# Interface edits in an antibody Fv against a DUF234 domain-containing protein

Target, a DUF234 domain-containing protein or one domain of it: MFRFTKIGKWWHKDKEIDILALNEKTKEILFAECKWQNKVNALKIAKELAEKTQYVQWHNNKRKETFAIFAKSFSKRINEYEGRKVYCFDLKDLENYWKIFKRKINSGVANLLYN

Starting Fv: VH: QVQLQESGPGLVKPSETLSLTCTVSGGSISNRRASWGWIRQPPGKGLEWIGSIYYSGITYYNPSLKSRVTISVDTSKNQFSLKMNSMTAADTAVYYCARMDGSSTIPSPYIMGFDDAYWGQGTLVTVSS VL: QSALTQPPSVSGAPGQRVAISCTGSSANIGDGNVVHWYQQLPRTAPKLLIYGNKFRASGVPDRFSGSQSGTSASLVITGLQPEDEADYFCQSYDYSLDSWVFGTGTKVTVL

Backbone model:
Amino acid sequence: MFRFTKIGKWWHKDKEIDILALNEKTKEILFAECKWQNKVNALKIAKELAEKTQYVQWHNNKRKETFAIFAKSFSKRINEYEGRKVYCFDLKDLENYWKIFKRKINSGVANLLYN
Amino acid sequence: QVQLQESGPGLVKPSETLSLTCTVSGGSISNRRASWGWIRQPPGKGLEWIGSIYYSGITYYNPSLKSRVTISVDTSKNQFSLKMNSMTAADTAVYYCARMDGSSTIPSPYIMGFDDAYWGQGTLVTVSS
Amino acid sequence: QSALTQPPSVSGAPGQRVAISCTGSSANIGDGNVVHWYQQLPRTAPKLLIYGNKFRASGVPDRFSGSQSGTSASLVITGLQPEDEADYFCQSYDYSLDSWVFGTGTKVTVL
Repeated sequence: MFRFTKIGKWWHKDKEIDILALNEKTKEILFAECKWQNKVNALKIAKELAEKTQYVQWHNNKRKETFAIFAKSFSKRINEYEGRKVYCFDLKDLENYWKIFKRKINSGVANLLYN
Repeated sequence: QVQLQESGPGLVKPSETLSLTCTVSGGSISNRRASWGWIRQPPGKGLEWIGSIYYSGITYYNPSLKSRVTISVDTSKNQFSLKMNSMTAADTAVYYCARMDGSSTIPSPYIMGFDDAYWGQGTLVTVSS
Repeated sequence: QSALTQPPSVSGAPGQRVAISCTGSSANIGDGNVVHWYQQLPRTAPKLLIYGNKFRASGVPDRFSGSQSGTSASLVITGLQPEDEADYFCQSYDYSLDSWVFGTGTKVTVL
């Protein structure tokens, strides 16, 4: 399971990524988008993330990238994009994780969703 | 449209403290999409990054200079400042202030977007007795 | 003691192509950190020319292009013009120094 040491937002000019989480020891980085919409096309969001992440300067040749997409529901789900694992979380998934992870280990993700 | 202008003394004696101010016009120093930096260029030589300050007040310094450098911000005057202690002849340089684009709420000098830096005109600081 | 090395000078006649190398290491360009390029005209502050290895800053003509491979980057000027005579330097981040680093600079002379 991905364990991050830092979490936050990222922006550059008119580009934004809602969630950026990283582990400095493992050089793993998670990029995530929060779409408060139904019928989200995860392939489209992953393509947009891939274009934006090339502007994130952090161990670009050595890092392992993961994508996550949070939405009310999806019209299309994927589990991989250009060598990156993709996680798609809908409202039911988030309710299940919230119930299981009530003990504040991954509260950063939950806080970003309610913010 | 954003313009930056350095001000401060052009001559500093050895062992004294350099104090420079950068005045920002045409934009706000509290811009969440920018960081504000100091860079210097010794005569006839390359550029050296001194440090940067982020809109949150977080600062990042070149480790080779960190022990004698302080960067601060005065939002009421739309200015940021450089103090550098214990000046020597090796510190003689043109000092530039600059705006750098790219930012994150993660406090790290290596998590930045691409820079679209705007530079001041530069001010020559000579360290001489 | 620069982490990024450039040739001191290059020259070309008007209309020709010149290339400027920026040689780094695994701690900077080789770690995948992007390279920015600046143009410094005589007695002026540097201006951003290329950012993110290959993207032109606003108002920069398309005769300027950048690329990155391995631990090195390159700035290419095609159709060289008299106003291109300037100093050019690269910039990246170095994880071993924990600092932004600039290249040693290259003077372009138009013959």

The site has two main parts. A target strand from K6 to H12, with nearby L20 and L22, faces CDR-H3 of the antibody heavy chain (HC). A target loop from V56 to K62 mostly faces the light chain (LC). Numbering is sequential along each chain, and antibody residues are labelled HC or LC.

All structures are computational predictions, and all outcomes are calculated from their interfaces rather than measured. Each mutant is built on and compared with the running best, initially the starting Fv.

## CDR-L1 and the approach to the target strand

An edit of I to V at LC position 29, in CDR-L1, leaves computed binding about the same. Isoleucine makes no consistent target contact and valine only grazes target N61, so the missing carbon seems to matter little.

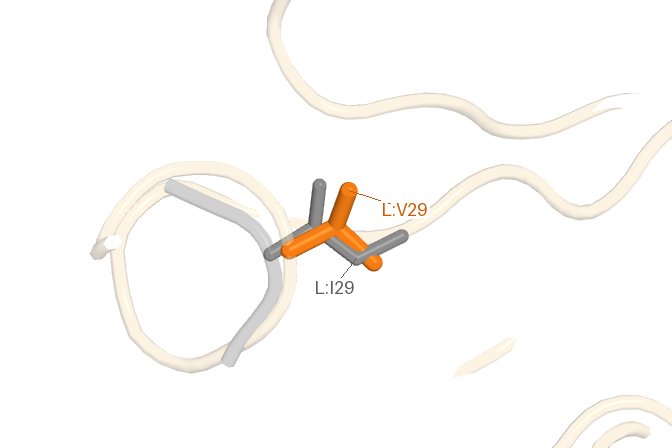
The I to V edit at LC 29, with the old side chain gray and the new one orange; target residues, blue in close-ups, are too distant to be drawn here. Only one of the repeated predictions is pictured each time, with dashes for its possible hydrogen bonds; the description keeps to bonds found in a majority of the models.

With G to V at HC position 102, in CDR-H3, computed binding goes up sharply. Glycine only brushes target W11 and H12, whereas valine makes a backbone hydrogen bond to W11. Because the bond comes from the main chain, the β-branched side chain probably helps by restricting a flexible loop to a suitable shape. This mutant becomes the running best.

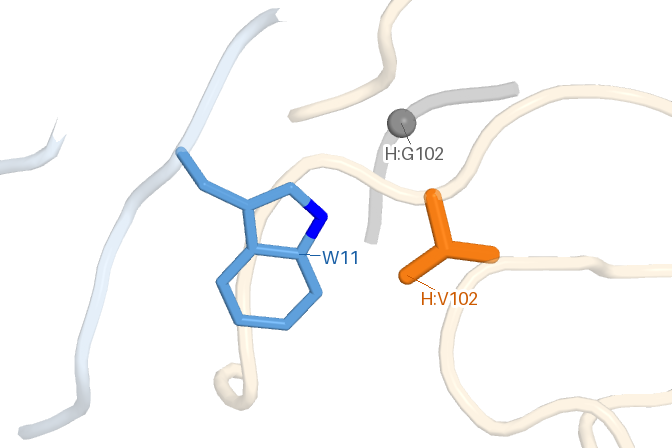
The G to V edit at HC 102 beside target W11, with the old binder laid onto the new pose.

Changing D to S at LC position 31 has little effect on computed binding. Aspartate hydrogen-bonds to target H59 and N61 and forms a salt bridge with K62; serine offers only a backbone bond to H59. New hydrogen bonds from LC G32 to target N60 and from LC Y95 to target H59 may compensate.

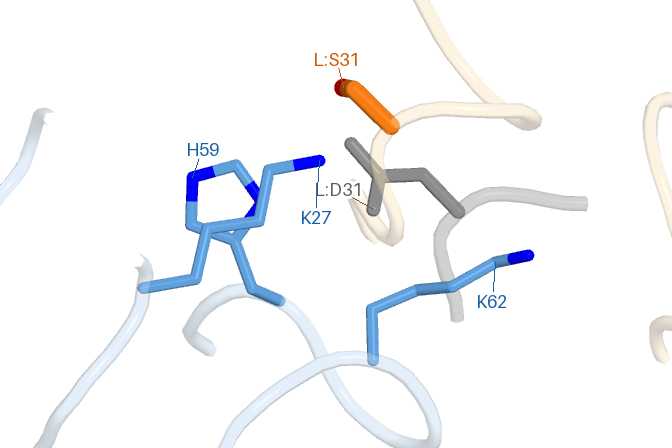
The D to S edit at LC 31, with target K27, H59 and K62.

The next mutant pairs S to E at HC position 104 with Y to V at LC framework position 51, and computed binding goes down. Glutamate still rests against target W10 but loses serine's hydrogen bond to the K9 backbone, which suits a short hydroxyl side chain. Valine gives up tyrosine's faint contact with target H12 and K13. Either edit could be responsible.

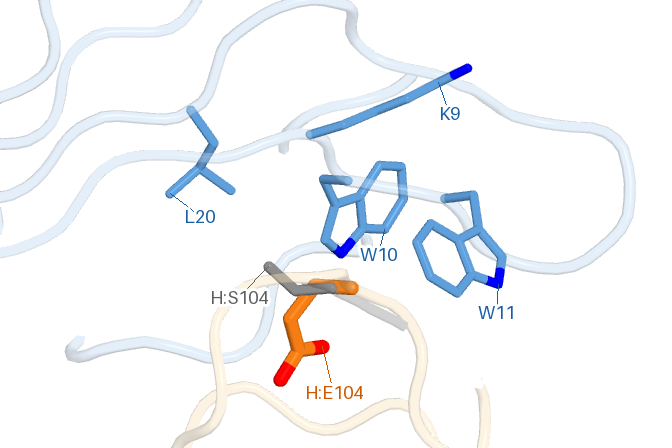
The S to E edit at HC 104, with target K9, W10, W11 and L20.

When R to E at HC position 32 (CDR-H1) accompanies Y to L at LC position 95 (CDR-L3), computed binding holds steady. HC 32 only skims target W11 with either charge. Leucine loosens the contact with target H59, and LC D31 loses its salt bridge, perhaps offset by new hydrogen bonds to target N60 and H12.

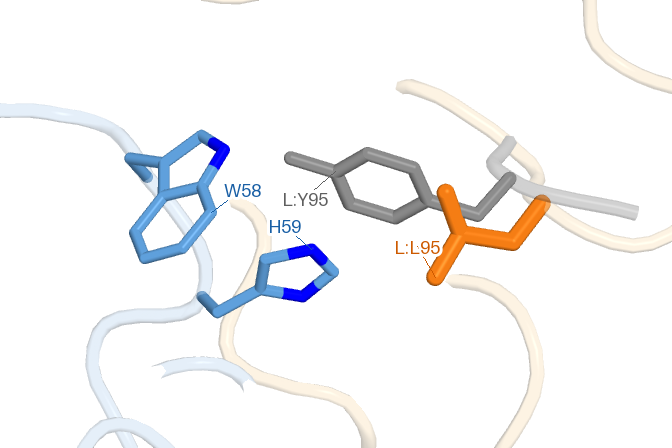
The Y to L edit at LC 95, with target W58 and H59.

## CDR-H3 along the target strand

Combining I to L at HC position 106 with G to N at LC position 32 sends computed binding down. Isoleucine lies across target K6, I7, G8, L20 and L22, and leucine loses L20 from that set. LC 32 stays marginal to the target loop. A poorer fit of leucine's branching is plausible, though the edits are not separated.

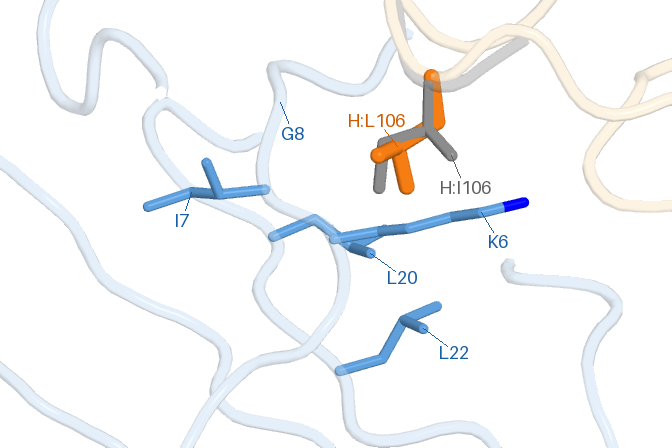
The I to L edit at HC 106, with target K6, I7, G8, L20 and L22.

The same I to L at HC position 106, now with V to L at LC position 34, also brings computed binding down. This time HC L106 loses target L22, while LC L34 keeps its contact with target Q57 and adds a backbone hydrogen bond. Together, the two mutants suggest that isoleucine spans both target leucines better than its isomer does.

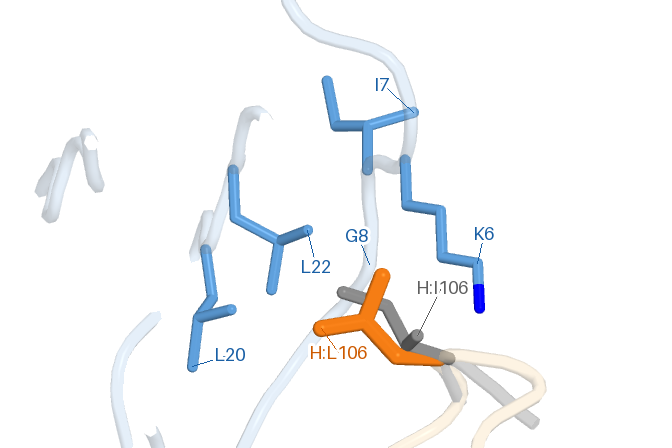
The I to L edit at HC 106 in this mutant, with target K6, I7, G8, L20 and L22.

After T to Q at HC position 105, computed binding goes down. Glutamine preserves the hydrogen bonds to the target K9 backbone and the contact with W11. It also reaches target G8, which HC I106 no longer contacts, so the longer side chain may crowd its neighbour.

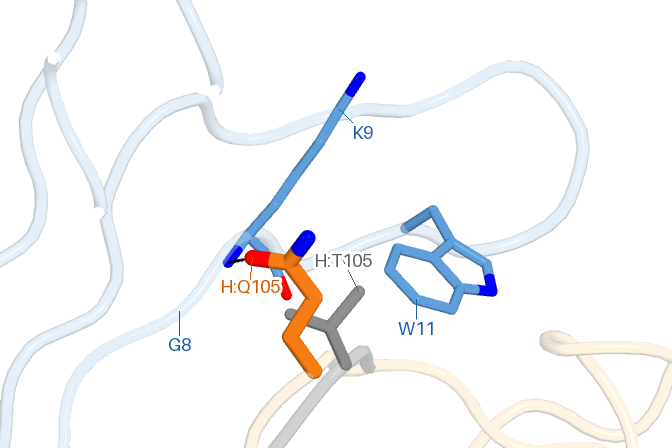
The T to Q edit at HC 105, with target G8, K9 and W11.

## CDR-L1 and CDR-H1

For D to L at LC position 31, computed binding is essentially unchanged. Like serine, leucine retains only a backbone hydrogen bond to target H59, which suggests that the K62 salt bridge is dispensable. Elsewhere, HC M112 gains contacts with target W10, L20 and L22, while HC I111 loses target W58.

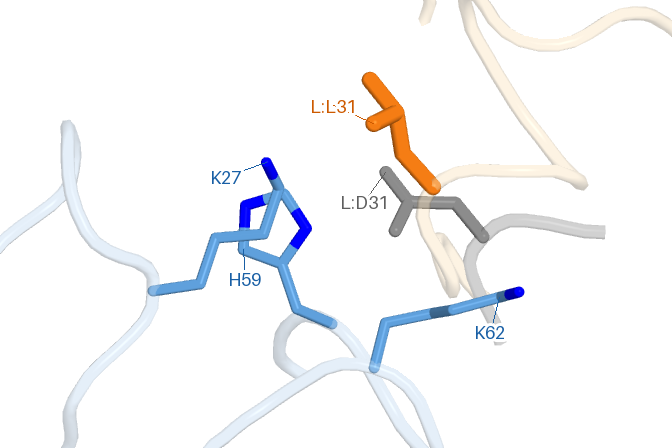
The D to L edit at LC 31, with target K27, H59 and K62.

An edit of R to K at HC position 32 leaves computed binding level. Both cationic side chains sit at the fringe of target W11, with little interaction to gain or lose.

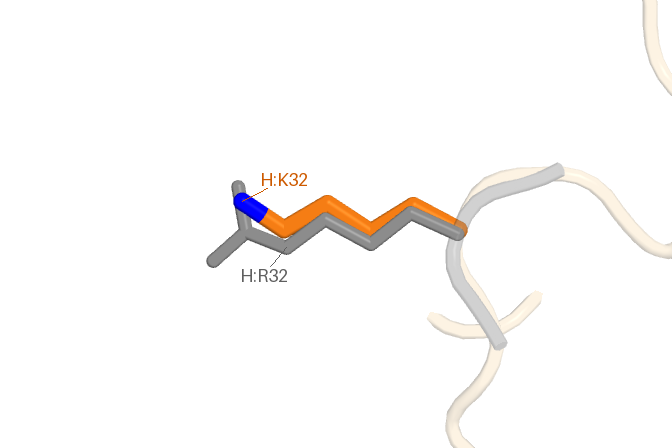
The R to K edit at HC 32, with no target residue near enough to draw.

With G to F at LC position 32, computed binding hardly moves. Glycine lies loosely by target N60 and N61, whereas the ring settles against Q57. LC D31 also switches its salt bridge from target K62 to K27, so the contacts appear to rearrange without net benefit.

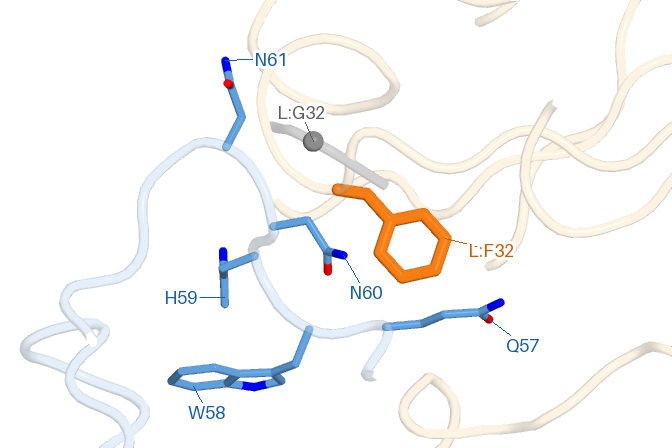
The G to F edit at LC 32, with target Q57, W58, H59, N60 and N61.

## The hydrophobic patch and CDR-H2

When I to F at HC position 111 joins V to P at LC position 34, computed binding goes up. Isoleucine contacts only target W58, but phenylalanine also reaches W10, L20 and L22, a nonpolar surface suited to an aromatic ring. Proline keeps valine's contact with target Q57 and may stiffen CDR-L1. HC Y110 also shifts its hydrogen bond from target E24 to H59. The wider packing is a plausible cause, but neither edit is tested alone. Both enter the running best.

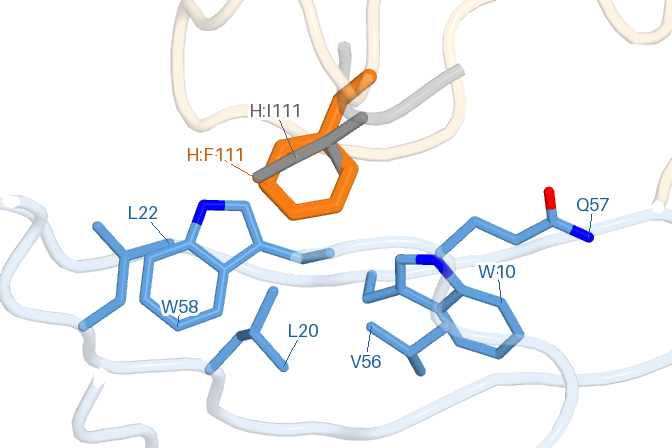
The I to F edit at HC 111, with target W10, L20, L22, V56, Q57 and W58.

Two CDR-H2 edits, Y to H at HC position 55 and Y to F at HC position 60, take computed binding up, and both are carried forward. HC 55 has no consistent target contact before or after, and HC 60 loses only a glancing one with target K6. The contacts do not explain this gain.

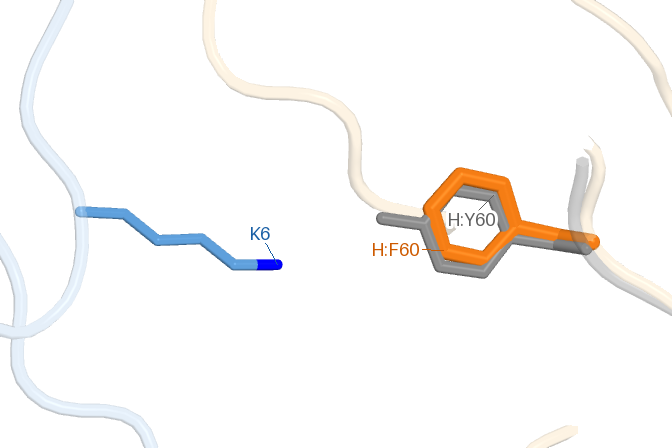
The Y to F edit at HC 60, with target K6.

## Around target W11 and H59

With V to G at HC position 102 and S to D at HC position 104, computed binding goes down steeply. Glycine loses the backbone bond to target W11, and aspartate loses serine's contacts with K9 and W10. HC S103 and T105 also lose their main-chain pairing with the target strand. The earlier gain from valine implicates the reversal, although aspartate may contribute.

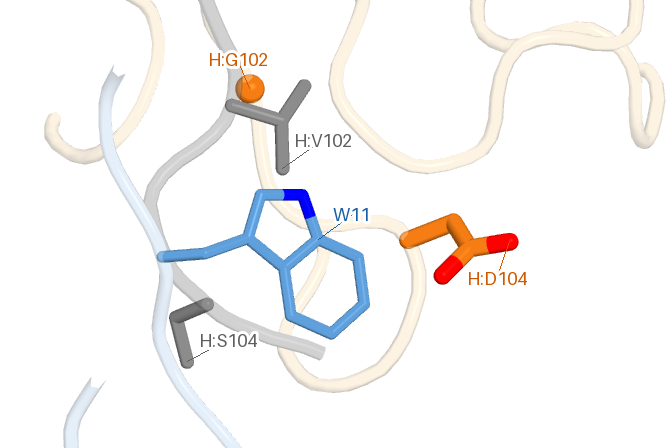
The S to D edit at HC 104 and V to G edit at HC 102 beside target W11, with the old binder laid onto the new pose.

In the mutant carrying G to Y at LC position 30 and Y to W at LC position 95, computed binding goes down. LC 30 loses its backbone bond to target N61, and LC 95 loses its packing against target K27 and H59 and its hydrogen bond to K62. Neither larger residue makes a lasting contact, which suggests that the added bulk fits poorly.

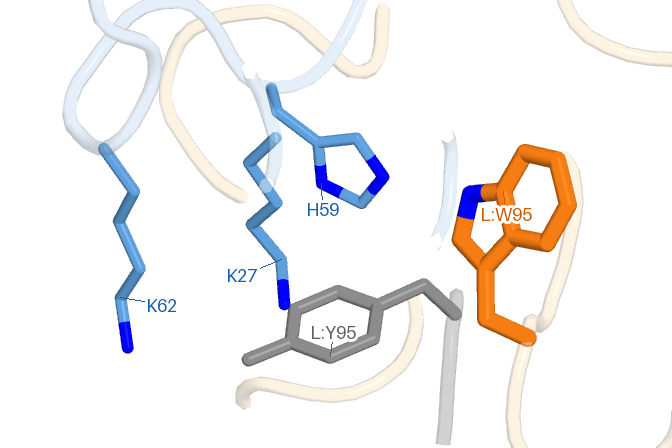
The Y to W edit at LC 95, with target K27, H59 and K62.

Pairing R to Q at HC position 32 with V to I at HC position 102 keeps computed binding about where it is, and the running best stands. HC 32 is out of steady contact either way. Isoleucine retains the backbone bond to target W11 and adds packing there, consistent with either β-branched residue serving.

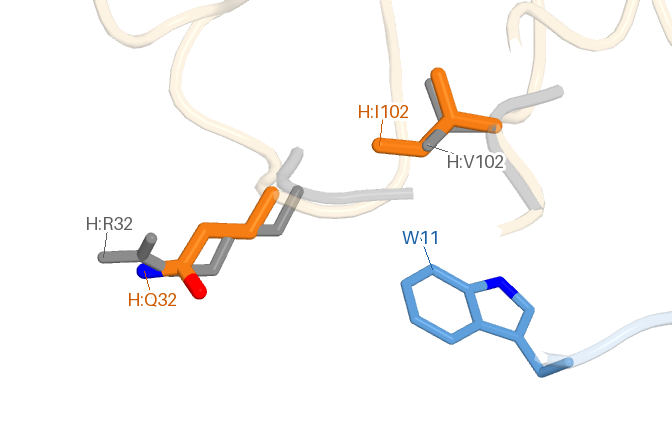
The V to I edit at HC 102 and R to Q edit at HC 32, with target W11.

## The whole interface

The overall best design carries Y to H at HC 55, Y to F at HC 60, G to V at HC 102, I to F at HC 111 and V to P at LC 34. Its computed binding is far above that of the starting Fv, and its interface is predicted with confidence.

Final Fv: VH: QVQLQESGPGLVKPSETLSLTCTVSGGSISNRRASWGWIRQPPGKGLEWIGSIYHSGITFYNPSLKSRVTISVDTSKNQFSLKMNSMTAADTAVYYCARMDVSSTIPSPYFMGFDDAYWGQGTLVTVSS VL: QSALTQPPSVSGAPGQRVAISCTGSSANIGDGNPVHWYQQLPRTAPKLLIYGNKFRASGVPDRFSGSQSGTSASLVITGLQPEDEADYFCQSYDYSLDSWVFGTGTKVTVL

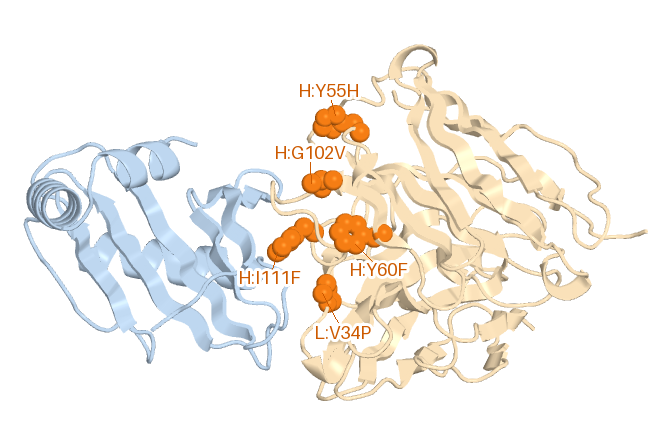
The final complex, with the target pale blue, the binder pale orange and side chains that differ from the start as orange spheres.

The predictions favor a CDR-H3 that pairs with the target backbone at K9 and W11 and covers the adjacent nonpolar surface. The clearest preference is for valine over glycine at HC 102, where isoleucine also appears acceptable. Short hydroxyl side chains suit the strand: serine at HC 104 and threonine at HC 105. On evidence from paired edits, isoleucine at HC 106 and phenylalanine at HC 111 suit the patch around target L20 and L22.

HC 32 and LC 29 and 31 tolerate the replacements tried. The predictions disfavor glutamine at HC 105 and, less certainly because the edits come in pairs, acidic residues at HC 104, leucine at HC 106, and larger aromatics at LC 30 and 95 together.